# Recognition of a DUF3830 family protein by a helical minibinder

The starting design is an 80-residue minibinder that rests its first two helices against a largely loop-built surface of a DUF3830 family protein from the Bacteroidota/Chlorobiota group. Every structure and binding effect here is a computed estimate, and none has been measured.

Target: MTGFKIITEDKQEIRFNFYVDTAPTTSKAFIEILPFTRMFYHARVSGQEIWIDDVPPLDIIQENASVFTEPGEVVFGPMKPIRSKTSNCFGIYYGNGKGLDACNIFAKVFDADKQKLIDLGNNIWKNGSQELTITFLDS

Starting design: SAARQSVERRLRRLRRELEEMEQNPNVSPAVIEAIINALRQLKGLISPREYRELAQEFIRLLRENGRDQSEAAQEFIAEV

Modelled complex:
């Protein structure tokens, strides 16, 4: 269990490593819902983030959580009443941003794929959305 | 090392959270819980002196912002 990848509409692959030391529970739960395909949108207020709020549900608690991310980091919002805006969200920061509430930070883009992630984020910013397949790293 | 980089990243993030809390006394309960969890996870990974400095700074902010009365805050304060 090392990571996952995104397959874009034009069949580019963008790979991510799990933070297995600080977010093992989130990483394991995320693997169990793979693969899935969803329409991703650009964030309106959190910065350079693409995201969905309809990921297959994960029943997990806060783990390695913060509003502060680094470029390339991946977040999941655990479901609780007090964070209604970020519950069950799955987000990927392709640049700078700040979350609306503390979400689990559980993966980061491979260094080699960082530019592809930036290009994807800019594409979604310009075009509104893109359908992405999230799948096993070795598929 | 990857382990050292992980600790350094968590320390950077924690310091940013404390700075945010100083500037915004109304951070969410989820942020407060996240800071408590981060401090607990770092305790055995950084020097006892550095841990005490960060934990005491967090406790000071809890008290100054009137956020020290919750069960979670009181448990953490007693633990330190």
């Amino acid at each position: 269990m090392t990571g996952f990848k995104i397959i874009t509409e034009d069949k580019q692959e963008i790979r991510f490593n799990f933070y297995v030391d600080t977010a093992p529970t989130t990483s394991k739960a995320f693997i169990e819902i793979l693969p899935f395909t969803r329409m991703f949108y650009h964030a309106r207020v959190s910065g350079q983030e693409i995201w969905i709020d309809d990921v297959p549900p994960l029943d997990i608690i806060q783990e390695n959580a913060s509003v502060f991310t680094e470029p390339g980091e991946v977040v999941f919002g655990p479901m609780k009443p007090i964070r209604s805006k970020t519950s069950n969200c799955f987000g990927i920061y392709y640049g700078n941003g700040k979350g609306l509430d503390a979400c689990n930070i559980f993966a980061k883009v491979f260094d080699a794929d960082k530019q592809k992630l930036i290009d994807l984020g800019n594409n979604i910013w310009k075009n509104g959305s893109q359908e992405l397949t999230i799948t096993f790293l070795d598929s | 090392s990857a382990a050292r980089q992980s600790v350094e990243r968590r320390l950077r993030r924690l310091r940013r959270e404390l700075e945010e809390m100083e500037q915004n006394p109304n951070v969410s309960p989820a942020v407060i819980e996240a800071i408590i969890n981060a401090l607990r996870q770092l305790k055995g990974l950084i020097s006892p002196r550095e841990y005490r400095e960060l934990a005491q700074e967090f406790i000071r902010l809890l008290r100054e912002n009137g956020r020290d009365q919750s069960e979670a805050a009181q448990e953490f304060i007693a633990e330190v």

Along binder helix 1, R13 lies against the target's S66 and I105, hydrogen-bonds to the backbone of F68 and forms a salt bridge with E73. The binder's R16, E17 and E20 gather around that same phenylalanine. On helix 2, A30 and A34 meet the target's Q62 and A65.

## Helices 1 and 2 along the target's Q62–E70 stretch

In round 1, the variant with E17→K and S28→D shows a large loss of predicted affinity. Binder E17 had hydrogen-bonded to the target's S66 and V67 backbone, and S28 to the target's D101. The variant cannot be placed reliably, but reversing one charge and setting another beside an aspartate are both plausible costs.

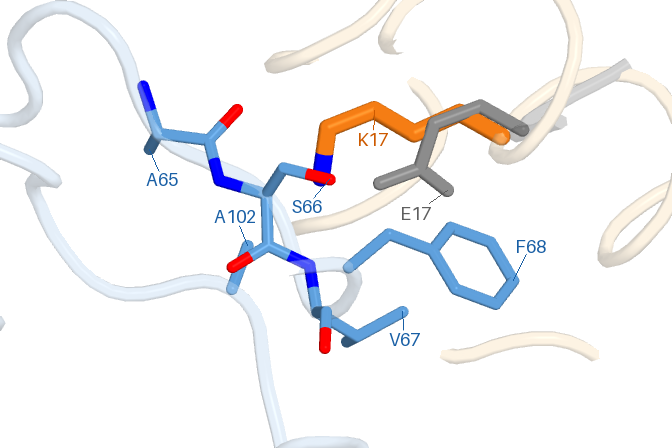
E17→K overlaid on the earlier pose near target S66, V67 and F68, with the old side chain gray, the new one orange and target residues blue. Throughout, dashed lines are the polar contacts of just the one model drawn; some don't hold up in repeat predictions, and the text doesn't count them.

Predicted binding after S6→Y, A30→I and A34→W in round 2 deteriorates sharply, and no dependable arrangement emerges. The serine had hydrogen-bonded to target D21, while the alanines sat against target Q62 and A65, where there may be little room for bulk.

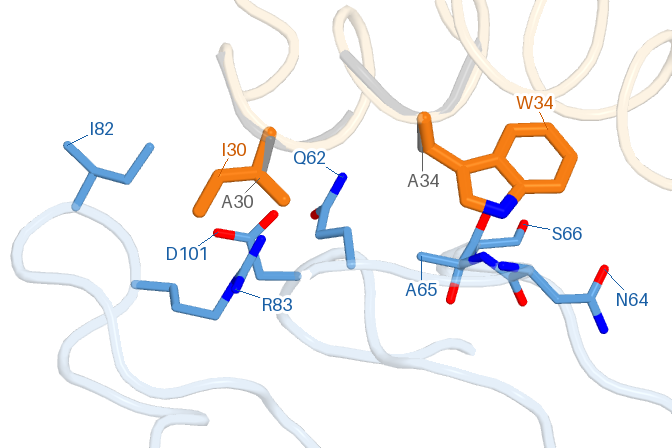
A30→I and A34→W overlaid on the earlier pose near target Q62, A65 and S66.

On the round 3 prediction, R9→H, E17→R and E20→P would make binding much weaker. The placement is uncertain. R9 had rested on target Y19 and E70, and E20 had paired with target K98. Both glutamates are now gone, and proline may also distort helix 1.

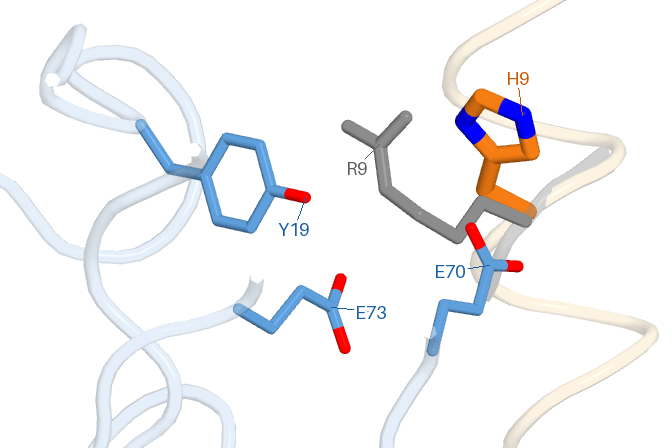
R9→H overlaid on the earlier pose near target Y19, E70 and E73.

Round 4, R9→D with E17→V, leaves a far weaker binder in the model, without a settled position. Aspartate could be repelled by the target's E70 and E73, and valine cannot make the glutamate's hydrogen bonds.

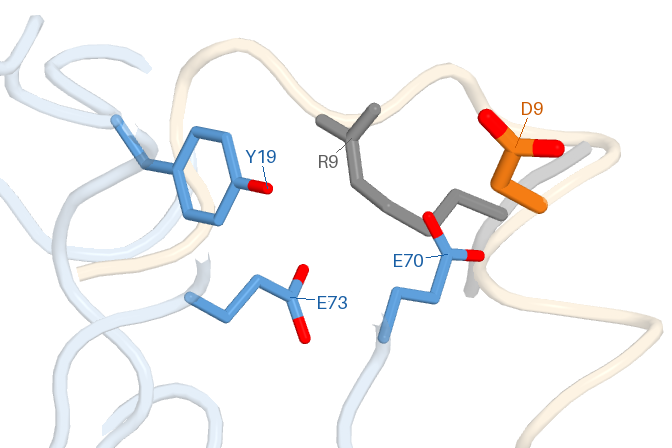
R9→D overlaid on the earlier pose near target Y19, E70 and E73.

In round 5, S6→Q with E17→I is predicted to make the binder much looser than the running best, still the starting design. No trustworthy complex results. The hydrogen bond to target D21 may be disturbed, and a branched, nonpolar side chain may fit poorly beside target S66 and V67.

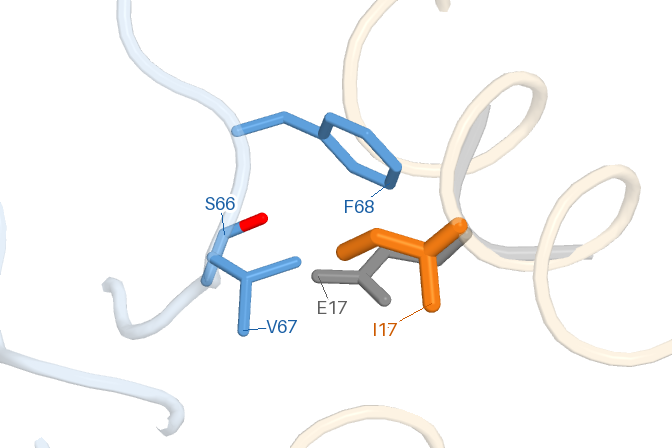
E17→I overlaid on the earlier pose near target S66, V67 and F68.

The round 6 variant, R12→M with A34→E, suffers a steep drop in predicted affinity, and its docking is unresolved. Methionine cannot keep R12's salt bridge to target E70, while glutamate brings charge and length where alanine touched target A65.

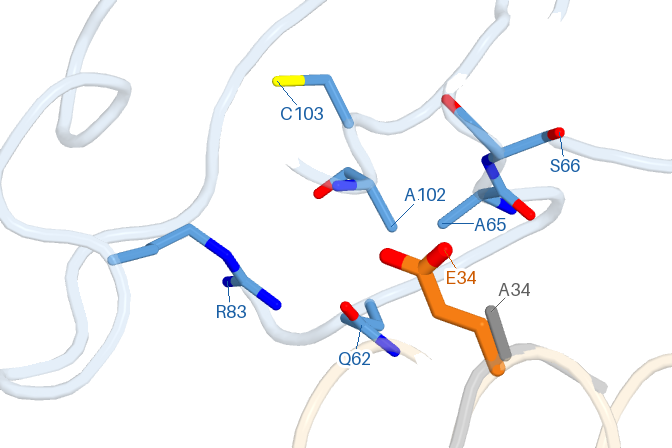
A34→E overlaid on the earlier pose near target Q62, A65 and R83.

## Around the target's F68 and K98

Computed binding after E20→Y, P29→E and V31→Q in round 7 improves greatly, and the variant becomes the running best. Y20 gives up the salt bridge to target K98 but lies against both F68 and K98 and hydrogen-bonds to the lysine. Q31 settles on target V67, which valine only grazed, and position 29 makes no lasting contact before or after. A ring with a polar tip seems well suited to F68 and K98, though the three substitutions share the credit.

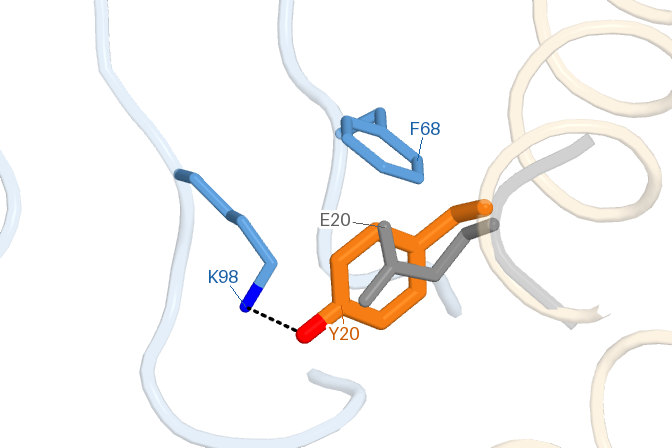
E20→Y with target F68 and K98.

On the round 8 prediction, R10→H, R16→M and Y20→F would weaken binding. H10 stays on target T22 and adds a hydrogen bond to N64, and M16 stays on target F68. F20 keeps the ring contacts but cannot hydrogen-bond to K98, and binder S6 loses its bond to target D21. These polar losses may outweigh the gain.

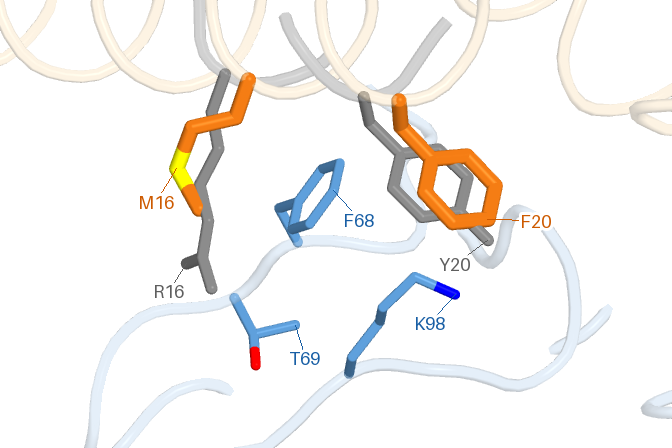
Y20→F and R16→M with target F68, T69 and K98.

Round 9, E17→M with Y20→W, leaves a weaker binder by prediction. M17 touches target S66 and F68 without the glutamate's hydrogen bonds. W20 covers F68 and K98 but, like phenylalanine, makes no hydrogen bond to the lysine, suggesting that the tyrosine hydroxyl matters.

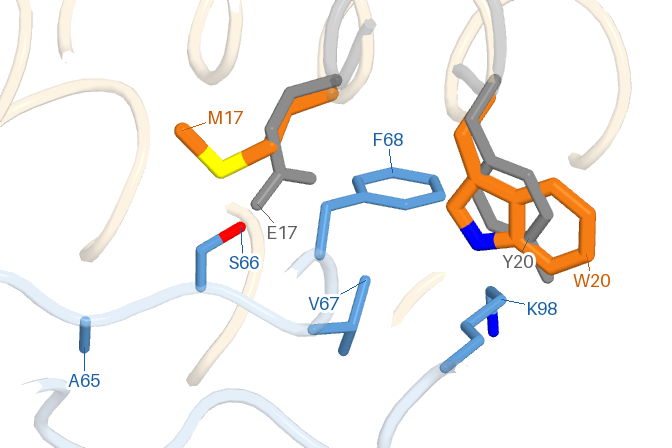
E17→M and Y20→W with target S66, V67, F68 and K98.

In round 10, R10→Q with E17→S is expected to bind more tightly than the running best, and replaces it. Q10 retains the contact with target T22. S17 keeps only the contact with F68, and binder R9 loses a salt bridge to target E73. However, the binder's A34 backbone and N37 gain hydrogen bonds to target Q62. The hydrogen bonds of E17 thus appear dispensable, and a small residue may let the helices settle differently.

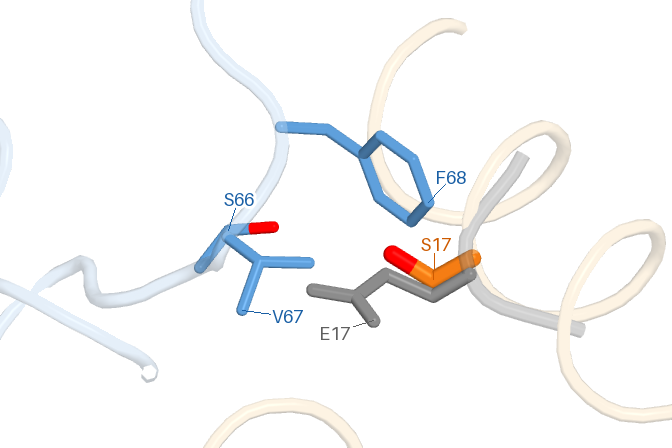
E17→S with target S66, V67 and F68.

## The flanks and center of the interface

The round 11 variant, with Q23→E, Q41→R and E71→R, has about the same predicted affinity and is not carried forward. R41 keeps the contact with target T22 and adds a hydrogen bond to N64, without evident benefit. Binder positions 23 and 71 make no persistent contact in either form.

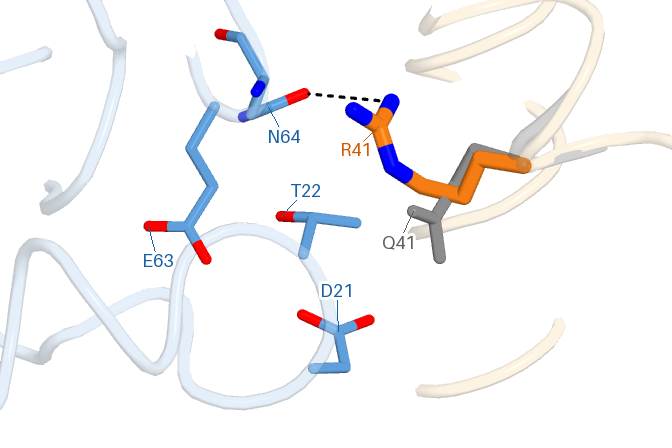
Q41→R with target D21, T22 and N64.

Modelled binding after R9→Y and Y20→R in round 12 deteriorates severely, leaving the binder's location in doubt. R9 had leaned on target Y19, and Y20 on F68 and K98. Arginine at 20 would face the lysine's like charge, while tyrosine at 9 removes a positive charge near target acids.

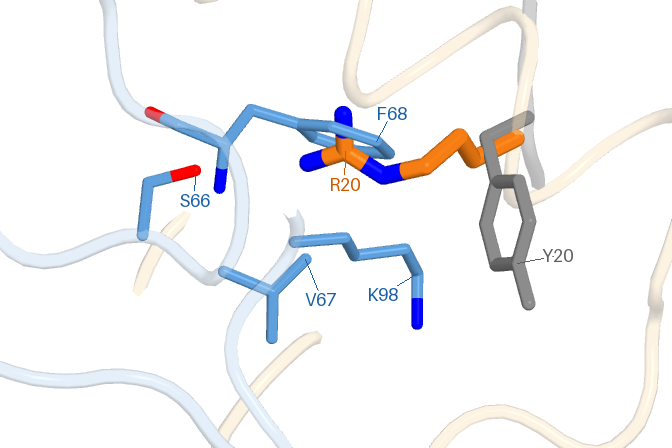
Y20→R overlaid on the earlier pose near target F68 and K98.

On the round 13 prediction, S28→E and A34→S would make binding weaker. E28 trades the hydrogen bond with target D101 for a close approach of like charges. S34 preserves alanine's contacts with target Q62 and A65, so repulsion is the likelier cause.

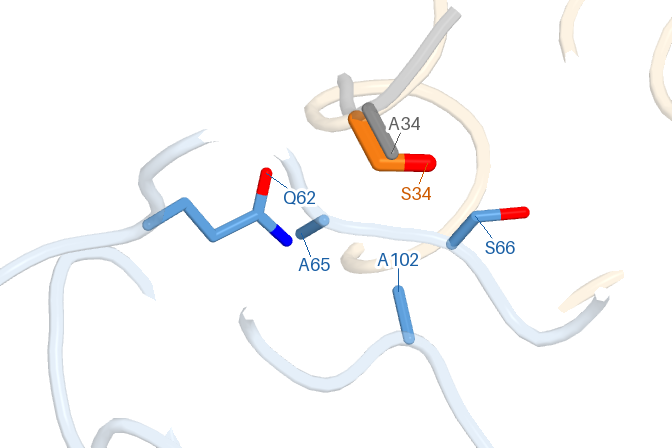
A34→S with target Q62, A65 and S66.

Round 14, V27→L with E33→Y, leaves a stronger binder in the model and a new running best. Where glutamate touched only target P81, Y33 spreads across Q62, P81 and I82, and binder E29 now reaches I82 too. Position 27 stays off the target. The ring's cover of a partly nonpolar patch probably helps, though leucine may contribute indirectly.

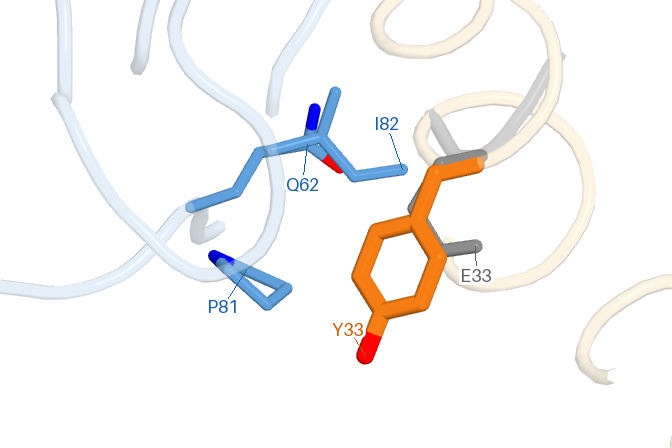
E33→Y with target Q62, P81 and I82.

In round 15, R13→Y with R16→E is predicted to be far looser than the running best, with no credible placement. Tyrosine cannot reproduce R13's salt bridge to target E73 and may upset its bond to the F68 backbone. Glutamate replaces another arginine that lay on F68, adding negative charge near an acidic stretch.

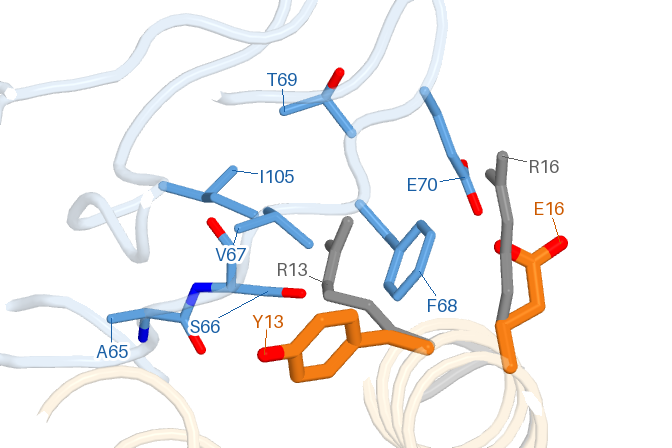
R13→Y and R16→E overlaid on the earlier pose near target F68, E70 and I105.

The round 16 variant, S6→R with Q31→L, loses predicted affinity. R6 gains a salt bridge to target D21 and touches T22, and L31 stays on target V67. Yet binder Q10 leaves T22, and R13 and S17 no longer rest on F68. The new ion pair may come at the expense of helix 1's seating.

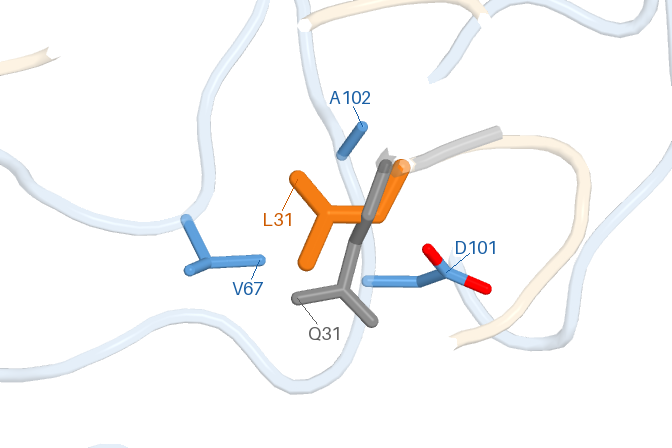
Q31→L with target V67, D101 and A102.

Predicted binding after Y20→D, E29→L and I36→V in round 17 deteriorates greatly. D20 touches target F68 and forms a salt bridge with K98, but the binder shifts. L29 leaves target I82 and only skims P81, while Y33 and A34 lose their hold on target Q62. Position 36 remains out of contact. Charge pairing appears not to make up for these losses.

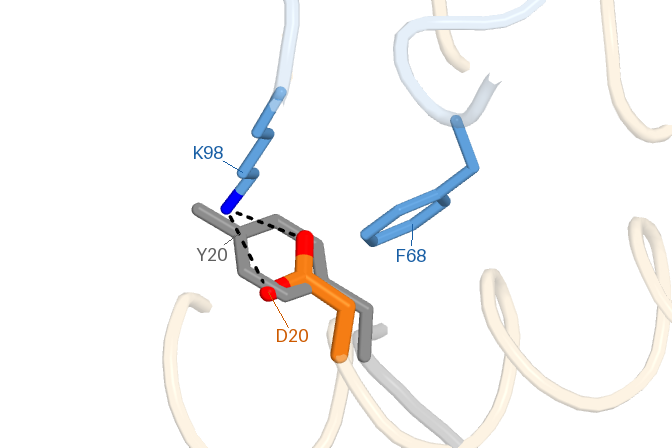
Y20→D with target F68 and K98.

On the round 18 prediction, Y20→D, E29→K and A34→I would make binding much weaker, and no clear binding mode is found. The ring on target F68 and K98 is gone, the residue touching target I82 reverses charge, and isoleucine may crowd target A65.

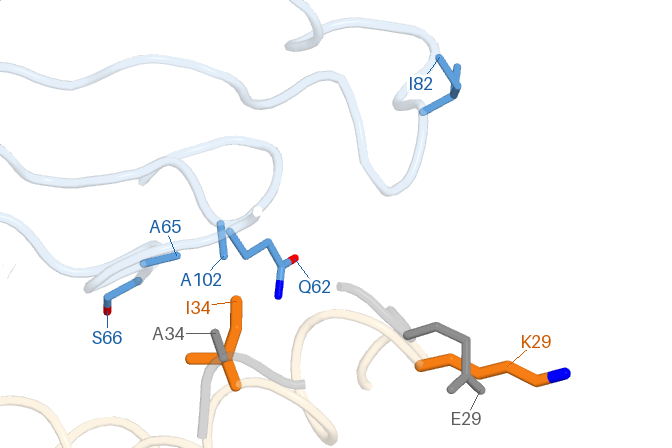
A34→I and E29→K overlaid on the earlier pose near target Q62, A65 and I82.

## What the target wants

The best design overall comes from round 14 and carries R10→Q, E17→S, E20→Y, V27→L, P29→E, V31→Q and E33→Y. Its interface is modelled with confidence, and it is predicted to bind far better than the starting design.

Final design: SAARQSVERQLRRLRRSLEYMEQNPNLSEAQIYAIINALRQLKGLISPREYRELAQEFIRLLRENGRDQSEAAQEFIAEV

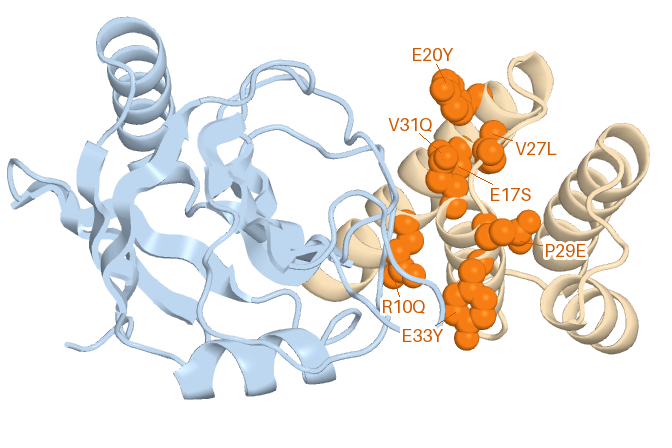
The whole final complex, with the target pale blue, the binder pale orange and side chains that differ from the start as orange spheres.

Because substitutions always came in groups, preferences at single positions are inferences. The predictions favor a helix 1 built around target F68, with arginines at binder positions 9, 12, 13 and 16 near it and the acidic E70 and E73. They favor a small serine at 17 and tyrosine at 20, offering a ring to F68 and a hydroxyl to K98.

On helix 2, they favor tyrosine at 33 over target P81 and I82, glutamine at 31 against V67, and alanines at 30 and 34 close to Q62 and A65. Serines at binder positions 6 and 28 suit target D21 and D101.

The predictions disfavor an acid at 28, bulk at 34, positive or nonpolar residues at 17, and giving up the tyrosine at 20 or the arginines at 9, 12 and 13. An added hydrogen bond or salt bridge at the rim is no assurance of a predicted gain, especially if the contacts around target F68 or Q62 are disturbed.